Scientist: We have a nanobody designed against a DUF1330 domain-containing protein from Hyphomonadaceae. How does it sit?

Target: MPAFIVATVEIQDLDKFKAYATTIAGLAEQYGGESVVKGAAIDVLEGSAPAGERIVVTRFPDEASARAYIADPVYADGKARRAGAATVCMRLVVT

Starting design: EVQLVESGGGVVQPGGSLRLSCAASGFTVSESPMYWYRQAAGIERELIASILINGWQYYVKSVKGRFTISRDNSENTMYLQMNSLRAEDTGLYYCAKAEMVRRDGRPRPLGPFKYWGQGTLVTVSS

This is the structural model for those sequences.
């Protein structure tokens, strides 16, 4: 059953955020991840969201694959590199 | 049986170079993501480099541009070429391999890492 990592991203430092993205660009593929939404801007239809917020969605073949991706030490180092560059809320959705 | 054996460590002056080897048995080095870690005294092991199955290479900031990870299938060995060595590079260097499982009909890595070498000591001193 596919799993999705859904992240909302409010960028404060674009250069640092791009460096993070480059650091992990090939990692999701190793776990079968496929990019579905590549940082698209949000158009709020109901409720509210931070101005300029973006959405990133990555599909994985299953929950275990998505969790293994997040647990990889390359991902952890990339996450440390993005500290202060963006406010990220990351959710795992299993279907 | 999976085994990893590091070698090539030694004493070197700042600015010098060393090449570390991670000889593997029980699997093919190109069929698993592989990692180099180091451990300085009083510090947890830290990731320094990785090479993915597709050959994509990753380096932490402190070693990028100075260290190069590679592998050679004919020798079934992963390497770490370390140039422009600094005192802060001193430590025990380990190679590691993720455990692989089949998911969705394909081999995928499973964390946490299960296979480690014994380490090789690198000392950078003037």
């Amino acid at each position: 059953m596919p799993a999705f990592i859904v992240a909302t991203v409010e960028i404060q430092d674009l250069d640092k955020f791009k460096a993070y993205a480059t650091t992990i660009a090939g990692l999701a593929e190793q776990y079968g991840g496929e990019s579905v939404v590549k940082g698209a801007a949000i158009d709020v239809l109901e409720g509210s969201a931070p101005a300029g917020e973006r959405i990133v969605v990555t599909r994985f073949p299953d929950e275990a694959s998505a969790r293994a991706y997040i647990a990889d030490p390359v991902y952890a180092d990339g996450k440390a590199r993005r500290a202060g560059a963006a406010t990220v809320c990351m959710r795992l959705v299993v279907t | 049986e999976v085994q990893l054996v590091e070698s090539g460590g030694g004493v070197v002056q700042p600015g010098g170079s060393l090449r570390l080897s991670c000889a593997a048995s029980g699997f093919t080095v190109s069929e698993s993501p592989m990692y180099w870690y180091r451990q300085a005294a009083g510090i947890e092991r830290e990731l320094i480099a990785s090479i993915l199955i597709n050959g994509w290479q990753y380096y932490v900031k402190s070693v990028k541009g100075r260290f190069t990870i590679s592998r050679d299938n004919s020798e079934n060995t992963m390497y770490l070429q370390m140039n422009s060595l600094r005192a802060e590079d001193t430590g025990l260097y380990y190679c590691a391999k993720a455990e692989m499982v089949r998911r969705d009909g394909r081999p995928r890595p499973l964390g946490p890492f299960k296979y480690w070498g014994q380490g090789t000591l690198v000392t950078v001193s003037s």

Colleague: Mostly against helices. Numbering each chain sequentially, binder Y35 and Y58 hydrogen-bond to target D72 and D77, while framework L47 covers target P73 and V74. In CDR3, R103 forms a salt bridge with target D62. Structures and binding outcomes alike are computed, not measured. Each trial modifies the parent, meaning the best design so far.

Scientist: Binder L52 touches target Q30, and R103 meets target A64 as well as D62. Should L52->S/R103->V go into affinity maturation?

Colleague: No; it is predicted to undermine binding. No reliable pose emerges. Losing the salt bridge may matter, but so may shortening L52.

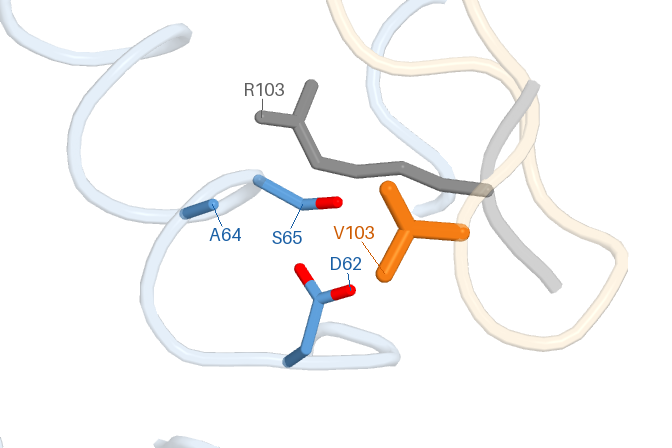
R103->V overlaid on the parent's pose near target D62, A64 and S65, with the old side chain gray, the new one orange and target residues blue. Here and below, any dashes link polar atoms that lie close in one sampled model; a bond that most other predictions lack is treated as absent in the text.

Scientist: Binder P109 rests against target Q30 and Y31. P109->A: good idea or bad idea?

Colleague: Bad idea; predicted binding drops sharply. The placement becomes uncertain. Proline's ring probably supplies both a contact surface and a restraint on CDR3 that alanine lacks.

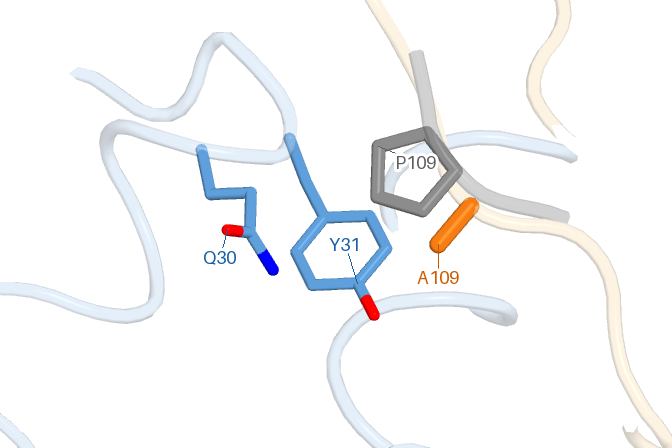
P109->A overlaid on the parent's pose near target Q30 and Y31.

Scientist: What is the expected outcome of R103->M/P109->H, changing the binder's contacts with target D62, A64, Q30 and Y31?

Colleague: Probably greatly diminished binding, with no dependable pose. Methionine cannot form a salt bridge, and losing the proline could already be costly enough.

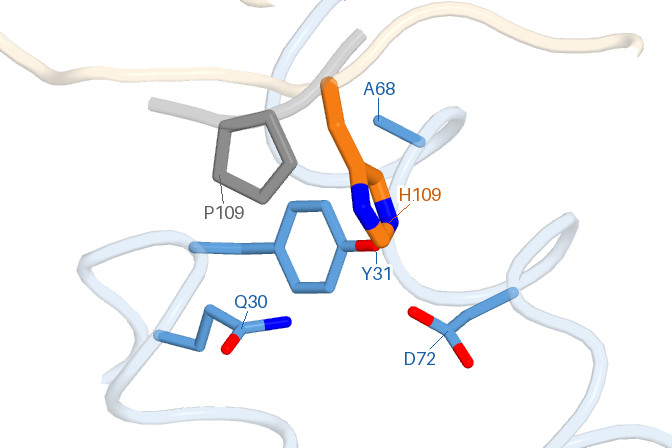
P109->H overlaid on the parent's pose near target Q30, Y31, A68 and D72.

Scientist: Binder Y59's backbone hydrogen-bonds to target R81, while R108 grazes target E29 through G32. True or false: Y59->H/R108->N binds less well than the parent.

Colleague: True, much less well in the prediction, and its position is unresolved. A backbone bond and a glancing contact don't readily explain that.

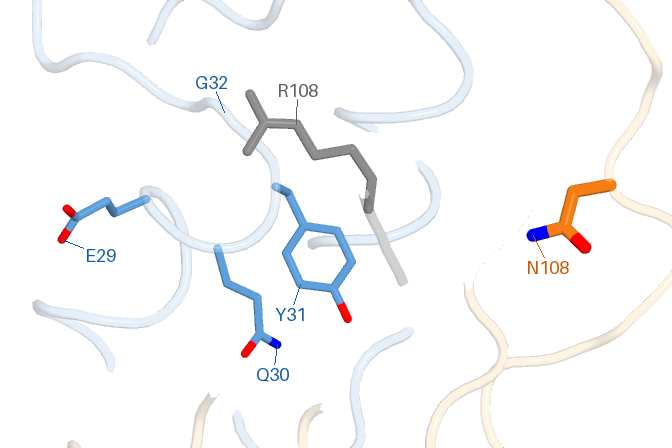
R108->N overlaid on the parent's pose near target E29, Q30, Y31 and G32.

Scientist: Binder Y58 lies against target T23, V74 and D77, and R103 pairs with target D62. How does Y58->M/R103->Y alter recognition?

Colleague: Predicted recognition worsens greatly, leaving no trustworthy pose. Removing both the hydroxyl near D77 and the charge near D62 plausibly deprives these acidic residues of partners.

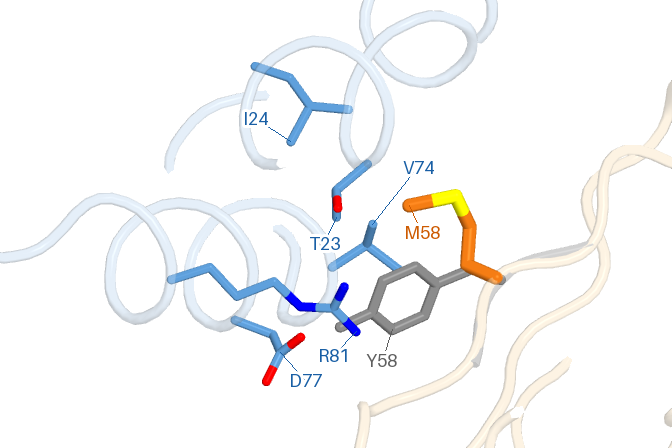
Y58->M overlaid on the parent's pose near target T23, V74, D77 and R81.

Scientist: Binder P33 touches target Q30, and W56 touches target A25. Can you tell me how binding shifts, if at all, with P33->N/W56->L?

Colleague: Computed binding shifts far downward, and the docking is unclear. Leucine may cover too little surface, or CDR1 may need its proline; this pair cannot separate those possibilities.

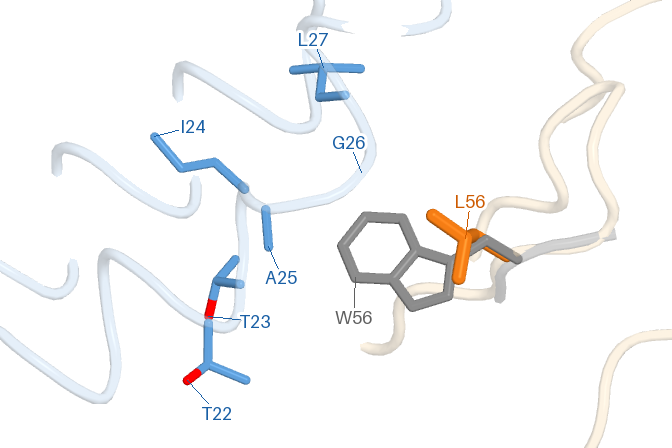
W56->L overlaid on the parent's pose near target T22 through L27.

Scientist: Should L52->H, at the binder's contact with target Q30, go into affinity maturation?

Colleague: Yes; it is predicted to boost binding, and this becomes the parent. H52 keeps the Q30 contact and hydrogen-bonds to target D72. Binder N54 gains a hydrogen bond to Q30, and W56 reaches target L27. Meanwhile, binder P33 and P109 leave Q30, and R103 loses its salt bridge. A compact polar ring probably suits this partly polar patch better than leucine.

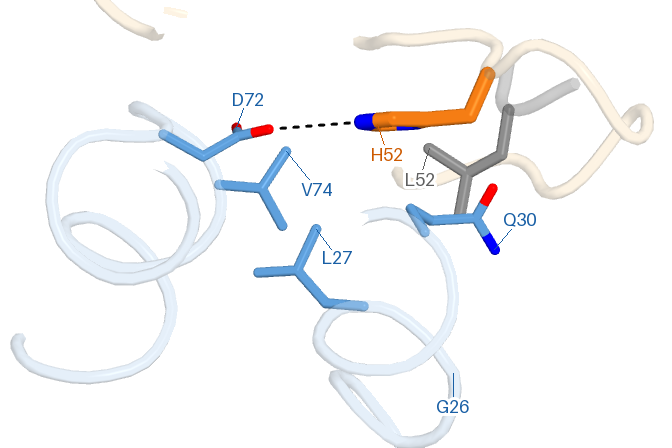
L52->H near target L27, Q30, D72 and V74.

Scientist: Binder W56 now covers target I24 through L27 and V74, hydrogen-bonding to A25's backbone. R108 skims target Y31, G32, P61 and S65. W56->M/R108->K: good idea or bad?

Colleague: Bad; modelled binding falls steeply, without a settled pose. Lysine preserves the charge, so I suspect the loss of tryptophan's broad ring and hydrogen-bond donor, though that isn't isolated here.

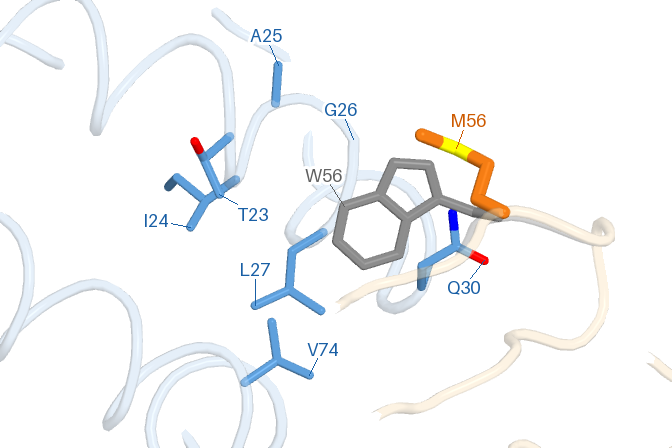
W56->M overlaid on the parent's pose near target I24, A25, L27 and V74.

Scientist: At those same binder contacts, what outcome is expected from W56->N/R108->W?

Colleague: Probably much weaker binding. The arrangement is uncertain. Asparagine can donate a hydrogen bond but likely cannot replace the ring's surface, and added bulk at 108 may also interfere.

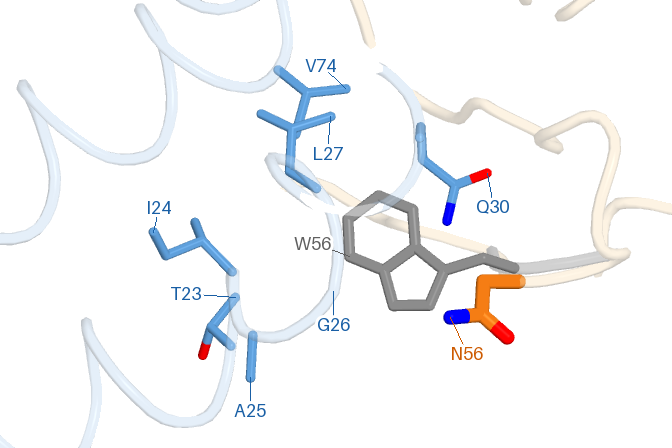
W56->N overlaid on the parent's pose near target I24, A25, L27 and V74.

Scientist: True or false: W56->R alone, replacing the binder's ring over target A25 and L27, weakens binding.

Colleague: True, predicted binding is far weaker, with no convincing placement. This isolates W56. Arginine is also large and donates hydrogen bonds, so the patch seems to favor an uncharged aromatic surface.

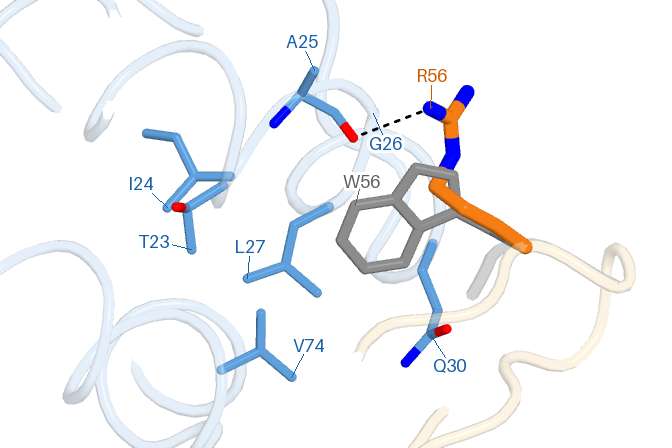
W56->R near target I24, A25, G26, L27 and V74.

Scientist: Binder Y35 bonds to target D72 and leans on P73, while P109 still meets target Y31. How does Y35->R/P109->T alter recognition?

Colleague: Recognition is predicted to worsen severely, and no clear pose forms. Arginine could in principle pair with D72, but apparently nothing compensates for removing both rings.

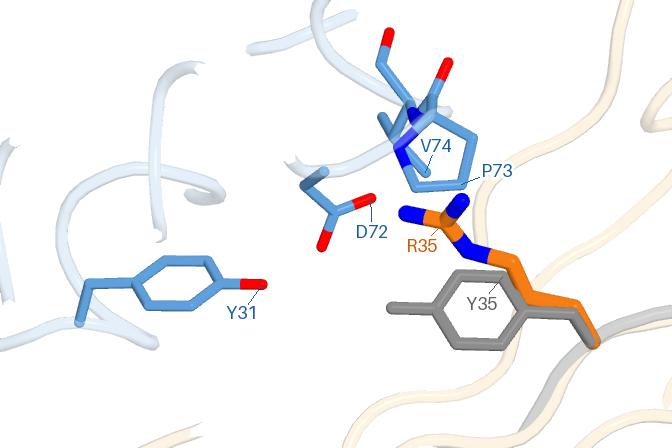
Y35->R overlaid on the parent's pose near target Y31, D72, P73 and V74.

Scientist: Binder G111 has no consistent target contact. How does binding shift with P109->F/G111->R, which also changes the contact with target Y31?

Colleague: It shifts far downward in the prediction, with the new contacts unresolved. Proline and glycine both have unusual backbone preferences, so replacing them may distort CDR3.

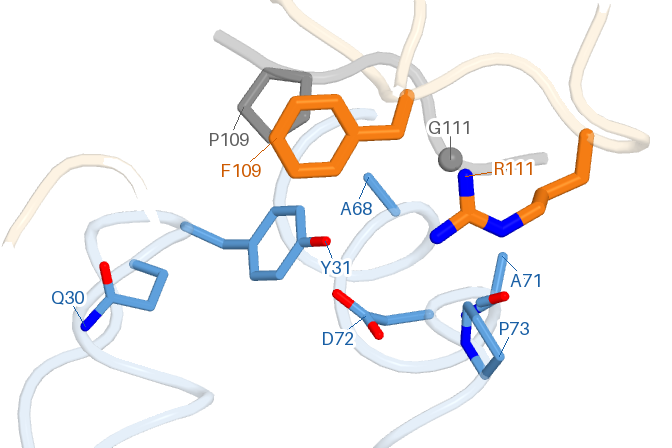
P109->F/G111->R overlaid on the parent's pose near target Y31, A68, D72 and P73.

Scientist: Binder H52 touches target Q30 and bonds to D72. Should H52->R go into affinity maturation?

Colleague: No; it is predicted to undermine binding badly. R52 contacts target L27 and Q30 but trades the D72 bond for backbone bonds at T23 and A25. The pose shifts. Binder R103 regains its salt bridge, while N54 and W56 lose their hydrogen bonds. The longer side chain probably displaces its neighbors, so new bonds alone don't guarantee improvement.

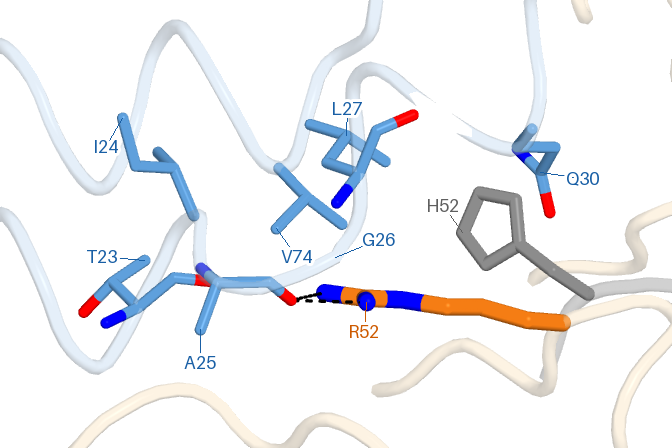
H52->R near target T23, A25, L27 and Q30.

Scientist: Binder R108 only brushes the target around Y31 and S65, and F113 rests on target P73. R108->I/F113->P: good idea or bad?

Colleague: Good idea; predicted affinity rises, and both mutations join the parent. I108 lightly contacts target D62, S65 and A68, P113 still meets P73, and binder R106 gains a hydrogen bond to target S65. CDR3 may settle more favorably, though neither mutation can take sole credit.

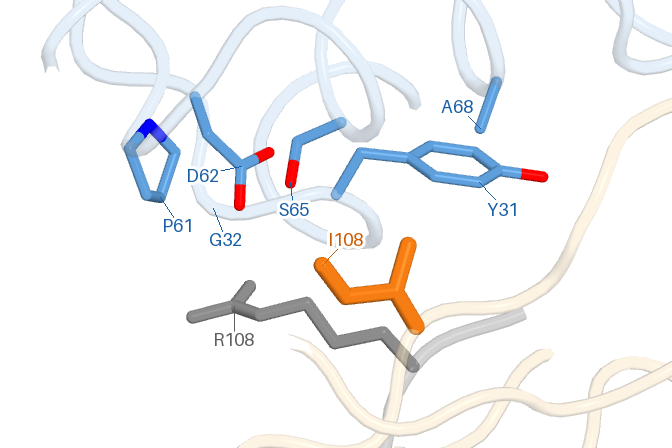
R108->I near target Y31, D62, S65 and A68.

Scientist: Binder Q57 has no persistent target contact, and I108 has just those light ones. What is the expected outcome of Q57->T/I108->L?

Colleague: Probably improved binding, so both carry forward. T57 makes no steady contact either, but L108 nestles against target A64, S65 and A68. Leucine branches farther from the backbone and may fit these small helical residues better. An indirect contribution from T57 remains possible.

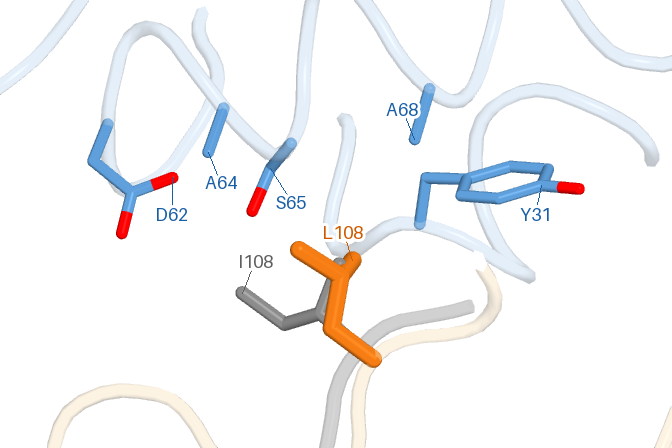
I108->L near target A64, S65 and A68.

Scientist: Binder N54 bonds to target Q30. Y58 lies against target T23 and V74 and bonds to D77 and R81. True or false: N54->H/Y58->K binds less well than the parent.

Colleague: True, it is predicted to bind far less well. H54 scarcely reaches Q30. K58 retains T23 and V74 and bonds to target T22's backbone, but loses D77 and R81. Binder W56 and Y59 also lose their hydrogen bonds, suggesting that the disturbance spreads across CDR2.

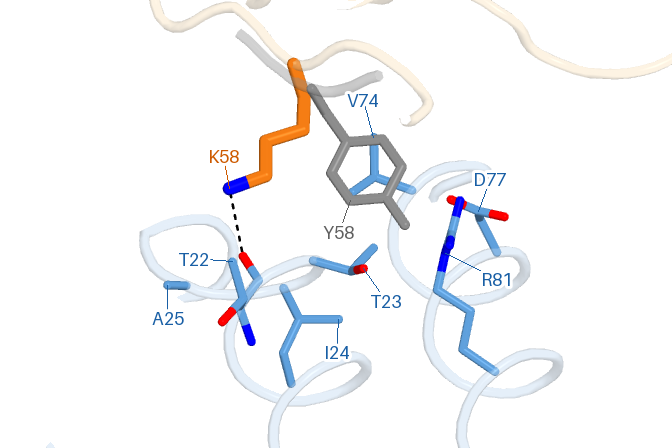
Y58->K near target T22, T23, V74, D77 and R81.

Scientist: Which design comes out best overall?

Colleague: The one carrying L52->H/Q57->T/R108->L/F113->P. Its predicted binding is far better than the starting design's, and its interface is modelled with confidence.

Final design: EVQLVESGGGVVQPGGSLRLSCAASGFTVSESPMYWYRQAAGIERELIASIHINGWTYYVKSVKGRFTISRDNSENTMYLQMNSLRAEDTGLYYCAKAEMVRRDGRPLPLGPPKYWGQGTLVTVSS

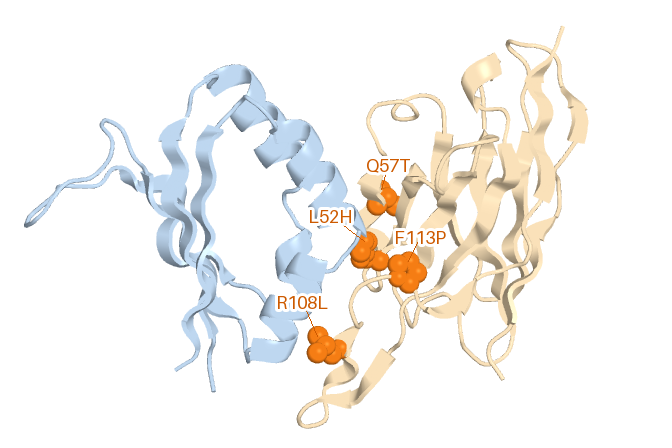
The whole final complex, with the target pale blue, the binder pale orange and side chains that differ from the start as orange spheres.

Scientist: So what does this target want from a binder?

Colleague: The predictions favor aromatics that combine packing with hydrogen bonding: binder W56 at target A25 through L27, Y58 at target T23, V74, D77 and R81, and Y35 at target D72 and P73. Of these, only W56 is tested alone. Around target Q30, they favor compact polar residues, binder H52 and N54, although H52's bond to D72 is absent from the final model.

In CDR3, they favor P109 against target Y31, a leucine at 108 against target A64, S65 and A68, and P113 beside target P73. Binder R103 and R106 offer positive charges to target D62, though nearby binder D104 may repel it. The changes to avoid, by these predictions, are replacing W56 or P109, putting arginine at 52, and combinations that remove the interface tyrosines.